Designing a nanobody against a Streptomyces STAS domain

The target is a STAS domain-containing protein from Streptomyces, or possibly one domain of it: MLTGYSVDGDTLHVILHCNLDITTRAAAALEIEALIRSHGPRRVTVEVPGEEPTSATLSAVLRARRMCRNLGIPLEAVRASTPAQRLFSTNIT

The starting nanobody is: QVQLQESGGGLVQAGGSLRLSCAASGRTFDINAMGWYRQAPGKEREFVATIILGVFTSYADSVKGRFTISRDNAKNTVYLQMNSLKPEDTAVYYCAADTEGKTIFNSERESDYDYWGQGTQVTVSS

Computed backbone of the complex, before any changes:
């Protein structure tokens, strides 16, 4: 799985585990779309790795943003920025 | 249609700080990236900083460590915090927006930004 997720009320939090490349971009975009369809959220956040994003990562997030715009729901990108945040993510599993 | 309005320019002493704002209006949810360019007298316009999707930042080497770009999503406003200003930072600063997604390939290419503000003057005195 290229993504993890959690649901908090009406918000779907999606986590990209690593930067994407040309071979993983489409699969990650489809995973995000499937999560949105299956949970029907009213708001989406996408957490991306804290390192400099590849064009593939940005493209997948933009594709998810367009889907959310078409559904009338907001999407916000969030950058993983600290080792403490990464420890929290791995402890949740 | 997107309109960009810069503010916050002015005269400041070397070593000082200044915060520029760029407010976007119109079809703002189409904006994928916002950035700052500057043009000094007799020079070509140069890249300063950009923020993509509100979170991914890039800076020109000449401003790294001194300038910080940020976005307030609720207000559709991008800020440029300029610290440790030098006389060579004197320029007209322009806000720019990308609504077509072209900046994901090269965030420093000015032709990939399709909307521009009027500019705000920053003057750093010695």
């Amino acid at each position: 799985m290229l993504t993890g997720y959690s649901v908090d009320g009406d918000t779907l939090h999606v986590i990209l585990h690593c930067n994407l490349d040309i071979t993983t971009r489409a699969a990650a975009a489809l995973e995000i779309e499937a999560l949105i369809r299956s949970h029907g959220p009213r708001r989406v956040t996408v957490e991306v790795p804290g390192e400099e994003p590849t064009s593939a990562t940005l493209s997948a997030v933009l594709r998810a943003r367009r889907m959310c715009r078409n559904l009338g729901i907001p999407l916000e990108a969030v950058r993983a920025s600290t080792p403490a945040q990464r420890l929290f993510s791995t402890n949740i599993t | 249609q997107v309109q960009l309005q810069e503010s916050g320019g002015g005269l400041v002493q070397a070593g000082g700080s200044l915060r520029l704002s760029c407010a976007a209006s119109g079809r703002t949810f189409d904006i994928n990236a916002m950035g700052w360019y500057r043009q000094a007298p007799g020079k070509e316009r140069e890249f300063v900083a950009t923020i993509i999707l509100g979170v991914f930042t890039s800076y020109a080497d000449s401003v790294k460590g001194r300038f910080t770009i940020s976005r307030d999503n609720a207000k559709n406003t991008v800020y440029l915090q300029m610290n440790s200003l030098k006389p060579e930072d004197t320029a007209v600063y322009y806000c720019a927006a990308d609504t077509e997604g072209k900046t994901i390939f090269n965030s420093e290419r000015e032709s990939d930004y399709d909307y521009w503000g009027q500019g705000t003057q920053v003057t750093v005195s010695s």

The site combines a hydrophobic helical patch (target L58, V61 and L62), nearby arginines (R65, R66 and R69), and adjoining loop and strand residues, including P53, A77 and R79. The nanobody's CDR1 loop meets the arginines, CDR2 spans the patch and strands, and CDR3 rests on the helix. Numbering is sequential along each chain, not by an antibody scheme, and all mutations are in the nanobody.

Every structure and every gain, loss or neutral effect here is computed rather than measured. Each variant is made from and compared with the working design, the best so far.

Problem: What follows from F to L at position 29, D to R at 30, N to H at 32 and V to A at 55?

Solution: Predicted binding is reduced, and the variant cannot be placed reliably on the target. Position 30 trades a salt-bridge partner for target R69 for a like charge. Repulsion is plausible, but the other mutations may also matter.

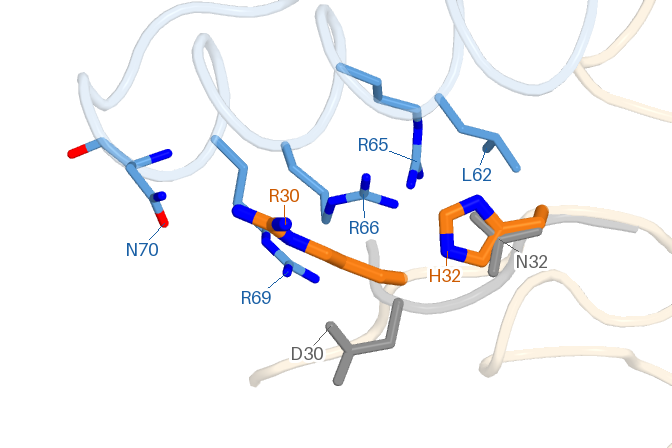
N to H at position 32 and D to R at 30, overlaid on the earlier pose near target R65, R66 and R69, with old side chains gray, new ones orange and target residues blue. In every panel, a dashed line is a polar contact in that particular model; the text goes by what most predictions agree on, which may be fewer bonds.

Problem: What does I to V at position 104 do?

Solution: It is predicted to be neutral and is not kept. The shorter CDR3 side chain loses target S59 but still lies against L58 and L62, suggesting that the extra carbon is dispensable.

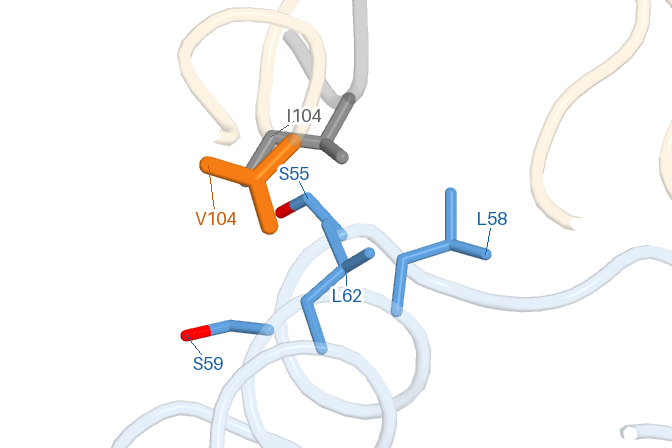
I to V at position 104, beside target L58, S59 and L62.

Problem: How do F to E at position 29, I to V at 52 and I to L at 104 fare?

Solution: They bring a predicted loss. The original residues contact the target's arginines and hydrophobic patch, but without a dependable pose for the variant, the cause is unclear.

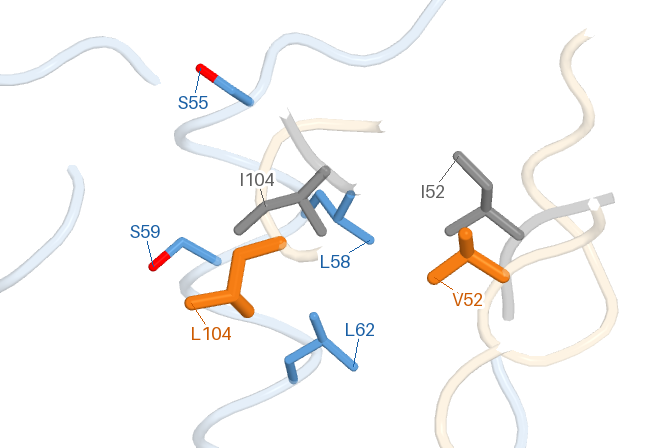
I to L at position 104 and I to V at 52, near target L58 and L62.

Problem: What about E to D at position 100?

Solution: Predicted binding is unchanged. Neither acid holds a steady contact with the target from this CDR3 position.

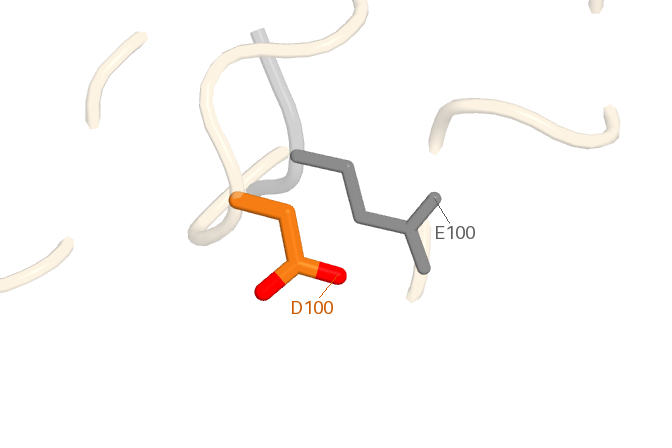
E to D at position 100, with no target residue close enough to draw.

Problem: What comes of F to E at position 29, T to V at 99, F to D at 105 and E to R at 108?

Solution: The set is predicted to be neutral, so the starting nanobody remains the working design. E29 keeps the backbone hydrogen bond to target R65 but gives up packing against R69, and nanobody I104 leaves target L58. Of the new CDR3 residues, only D105 reaches the target, grazing S55.

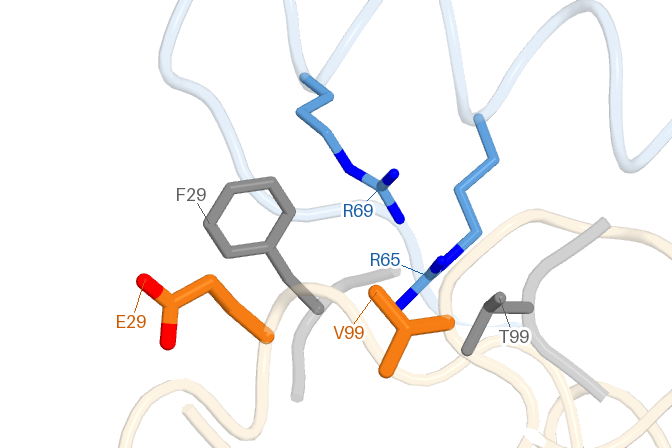
F to E at position 29 and T to V at 99, with target R65 and R69.

Problem: What happens with F to E at position 29, N to D at 32 and I to V at 104?

Solution: Predicted binding is improved, and this becomes the working design. Where N32 hydrogen-bonds to target R65, D32 forms salt bridges with R65 and R66, still touching L62. E29 only brushes target R65 and R69, while V104 covers target L58 and L62. Charge pairing is a plausible explanation, though this variant does not isolate it.

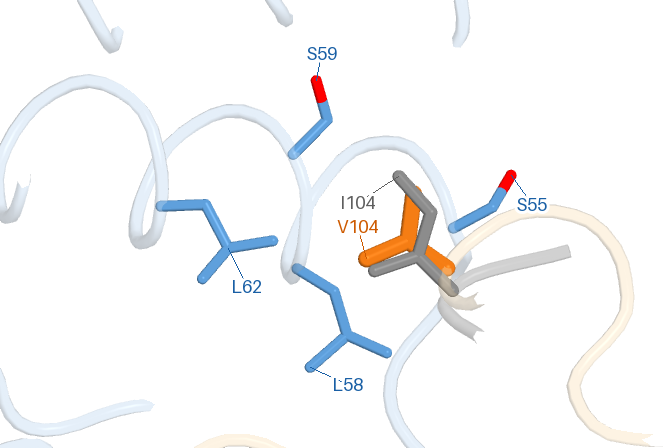
I to V at position 104, with target S55, L58, S59 and L62.

Problem: What is the effect of D to T at position 30, I to K at 31, V to A at 55 and E to M at 100?

Solution: The predicted loss is large, and no reliable pose emerges. The mutations remove the acid paired with target R69, add positive charge near the arginines and shorten the side chain against target A77. Any of these could contribute.

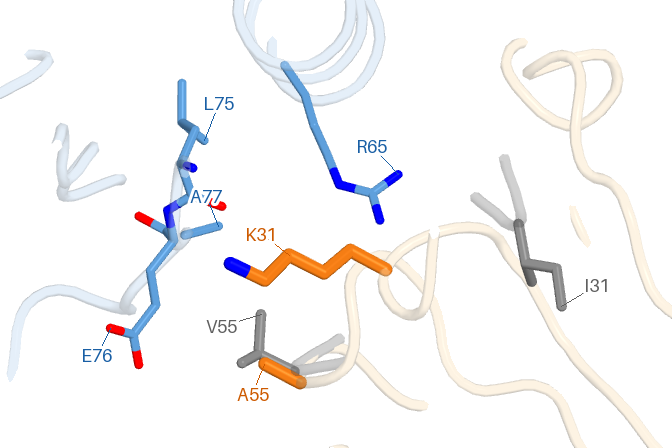
I to K at position 31 and V to A at 55, overlaid on the earlier pose near target R65 and A77.

Problem: How do I to F at position 31, D to Y at 32 and E to N at 100 fare?

Solution: They are predicted to diminish binding. Tyrosine cannot replace the salt bridges from D32 to target R65 and R66, and the rings may crowd CDR1, but the pose is too uncertain to tell.

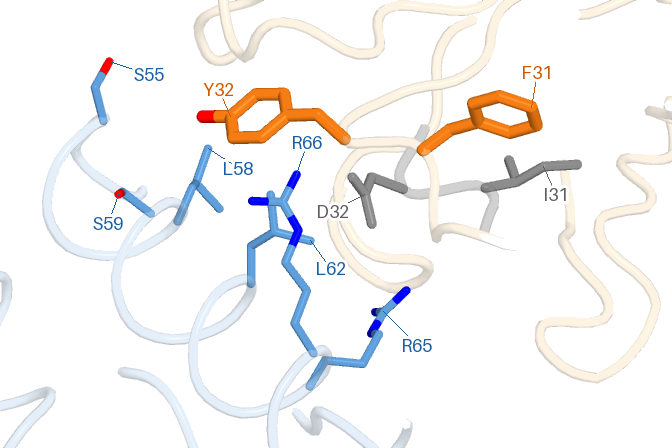
D to Y at position 32 and I to F at 31, near target L62, R65 and R66.

Problem: What does E to D at position 100 do in this working design?

Solution: It is again predicted to be neutral and is left out. Either acid makes only glancing contact with target R66.

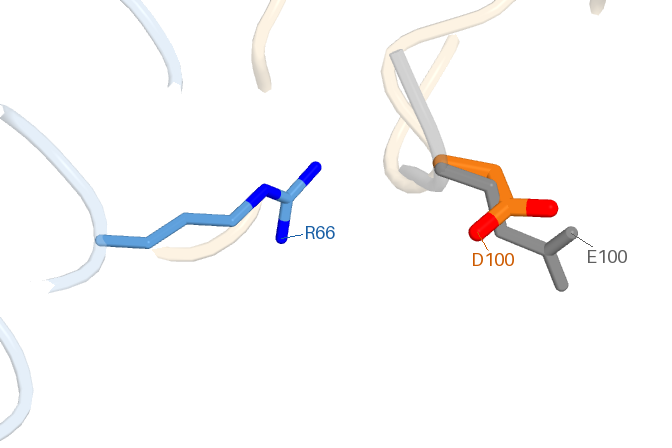
E to D at position 100, beside target R66.

Problem: What follows from E to D at position 29, F to Y at 56, S to P at 107 and E to P at 110?

Solution: There is a large predicted gain, and all are carried forward. D29 replaces faint contacts with backbone hydrogen bonds to target R65 and R69. In CDR2, Y56 keeps target P53 and L58 but exchanges V48 and R79 for E52. Its neighbour V55 now meets target V48 and makes a backbone hydrogen bond to R79. The prolines have no steady target contact, though they might stiffen CDR3. The individual contributions cannot be separated.

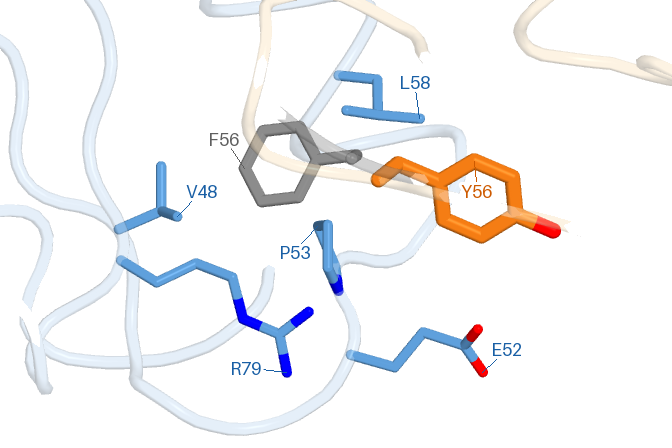
F to Y at position 56, among target V48, E52, P53, L58 and R79.

Problem: What about D to F at position 32 alone?

Solution: It is predicted to be deleterious. The ring lies against target L58 and L62, but the salt bridges, here to R65 and R69, disappear, and CDR2 contacts rearrange. Hydrophobic contact seems a poor substitute for charge at this position.

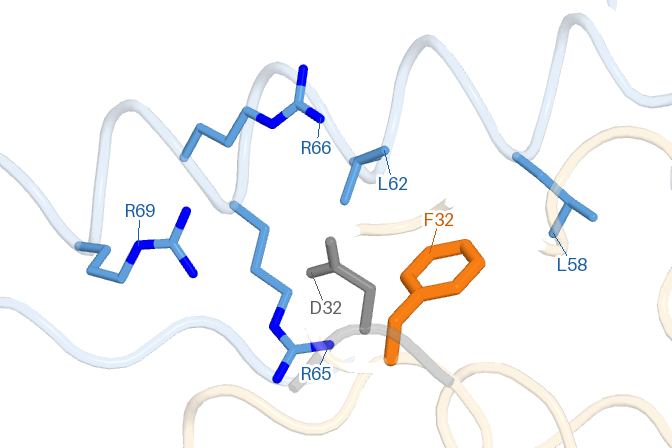
D to F at position 32, near target L58, L62, R65 and R69.

Problem: How does T to V at position 99 fare?

Solution: Predicted binding is reduced. Threonine has no stable target contact and valine only skims target R69, so the contacts do not explain the loss.

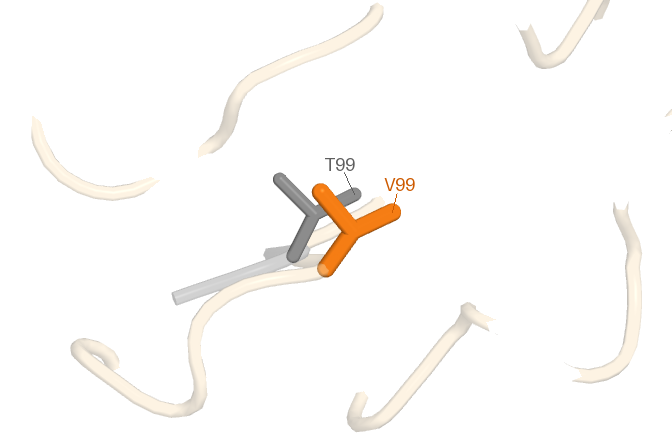
T to V at position 99, with no target residue close enough to draw.

Problem: What does I to V at position 52 do alone?

Solution: It gives a predicted loss. Both side chains touch target L58, and nanobody F105 gains contact with target S55. Valine may fill the space less well, but the contacts offer no clear reason.

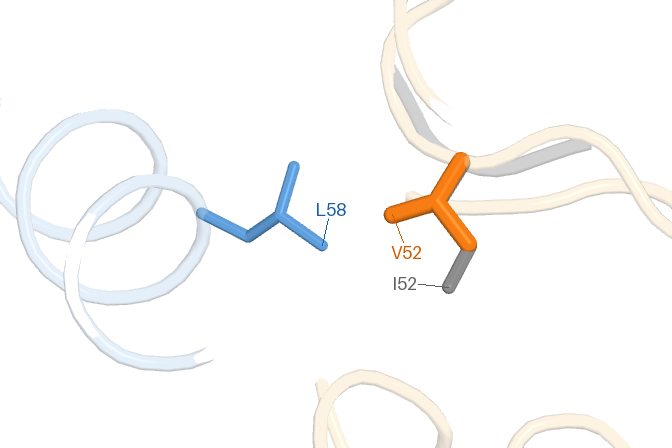
I to V at position 52, beside target L58.

Problem: What comes of D to T at position 30, I to T at 31, D to F at 32 and Y to F at 56?

Solution: Predicted binding is greatly reduced. T30 and T31 make backbone hydrogen bonds to target R65, but the salt bridges from positions 30 and 32 are gone. F56 returns to target V48 and R79, while nanobody L53 loses target L62 and nanobody V55 loses target V48. Lost charge probably contributes, since D to F at 32 is deleterious alone.

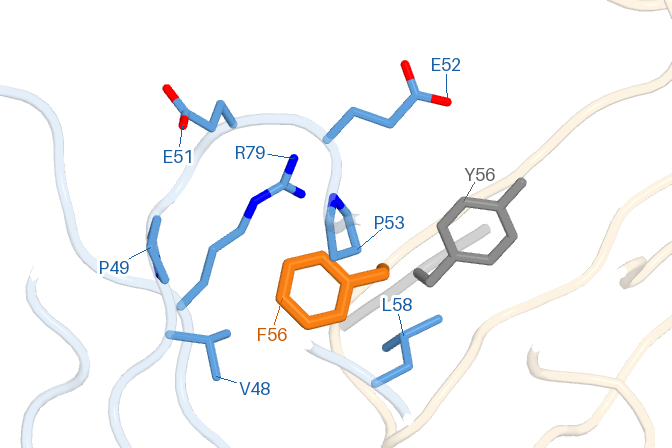
Y to F at position 56, among target V48, E52, P53, L58 and R79.

Problem: What happens with Y to R at position 56?

Solution: Predicted binding is unchanged, and tyrosine stays. Arginine preserves packing against target E52, P53 and L58 and adds hydrogen bonds to S55 and the P53 backbone. CDR3 gains contact with target S55, but nanobody V55 loses target V48, so the changes may offset one another.

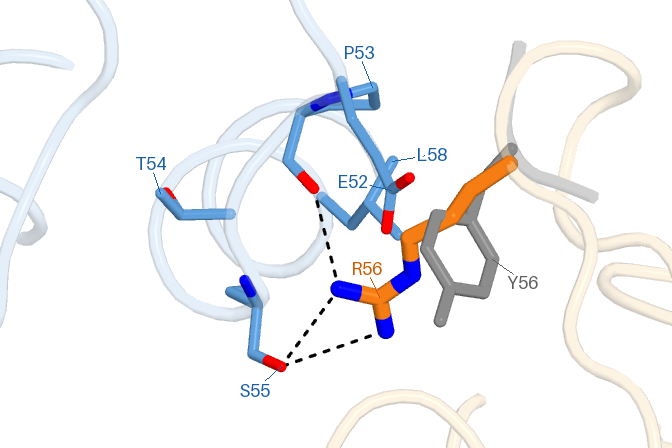
Y to R at position 56, near target E52, P53, S55 and L58.

Problem: How do L to I at position 53, G to D at 101 and V to Y at 104 fare?

Solution: They are predicted to diminish binding sharply, leaving no trustworthy pose. In the working design, L53 sits on target L58, V61 and L62, V104 meets target L58, and G101 grazes target L62 and R66. Altered branching or added bulk may spoil this fit.

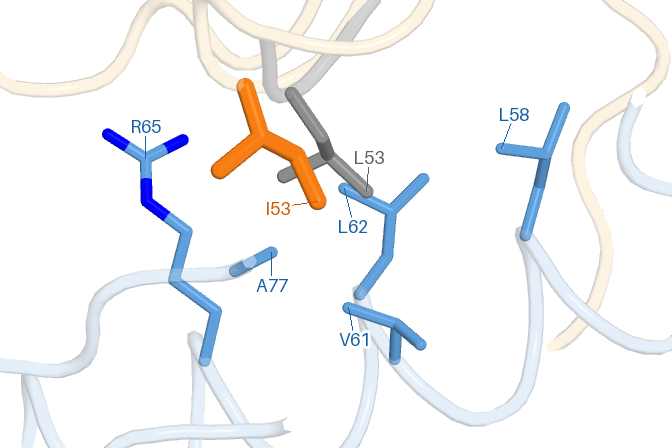
L to I at position 53, near target L58, V61 and L62.

Problem: What follows from D to S at position 29, I to A at 31, Y to S at 56 and T to I at 103?

Solution: The combination is predicted to be deleterious. The pose shifts, positions 29 and 31 lose their backbone hydrogen bonds to the target's arginines, and V104 leaves target L58. New hydrogen bonds, from S56 to target E52 and from G101 to target R66, apparently do not compensate, and I103 scarcely reaches target S59.

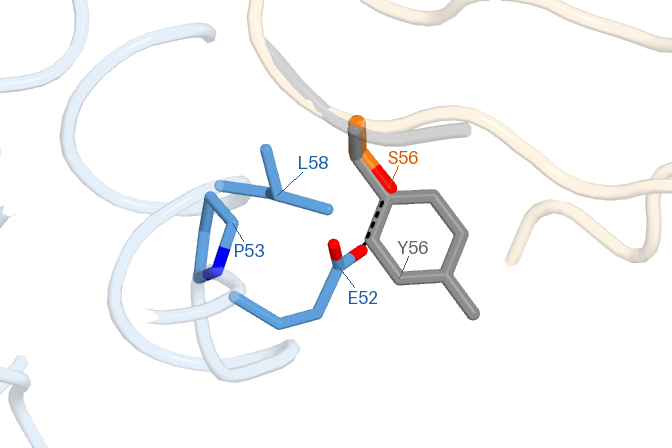
Y to S at position 56, beside target E52, P53 and L58.

Problem: What does S to K at position 58 do?

Solution: It is predicted to boost binding and is kept. Neither residue at this CDR2 position steadily contacts the target, and nanobody I52 loses its contact with target L58, so the gain is unexplained.

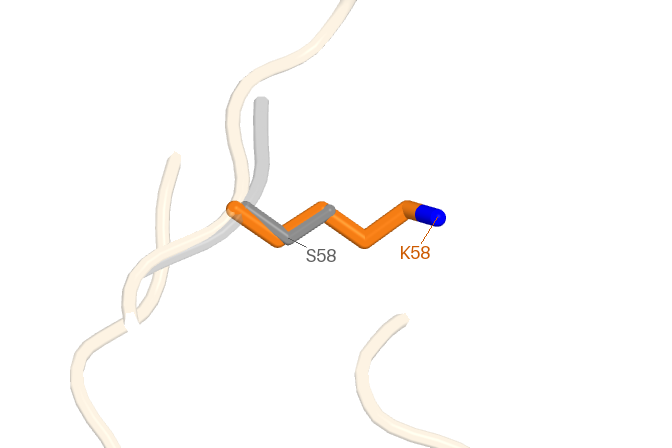
S to K at nanobody position 58, with no target residue close enough to draw.

That variant is the best overall, with a confidently modelled interface and a large predicted gain over the start. It carries the new residues D29, D32, Y56, K58, V104, P107 and P110: QVQLQESGGGLVQAGGSLRLSCAASGRTDDIDAMGWYRQAPGKEREFVATIILGVYTKYADSVKGRFTISRDNAKNTVYLQMNSLKPEDTAVYYCAADTEGKTVFNPERPSDYDYWGQGTQVTVSS

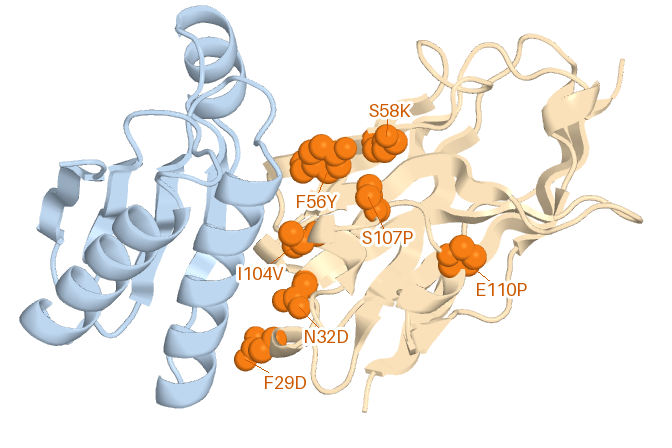
The final complex, with the target pale blue, the nanobody pale orange and side chains that differ from the start as orange spheres.

Against this target, the predictions favor an acidic CDR1. Nanobody D30 pairs with target R69, and D32 with target R65, R66 and R69, while positions 29 and 31 make backbone hydrogen bonds to target R65. The evidence for charge is most direct at position 32.

They also favor aliphatic side chains of modest size: L53 and V104 on the target's hydrophobic patch, and V55 against its strands. Position 56 accepts tyrosine or arginine, both large enough to lie along target E52, P53 and L58. Nanobody I52, K58 and T99 are preferred for reasons the contacts leave open.

The predictions argue against phenylalanine at position 32 and valine at 52 or, in the later design, 99. On the less direct evidence of combined mutations, they also discourage positive charge at 30 or 31, trimming V55, and reshaping or enlarging the side chains that meet the hydrophobic patch.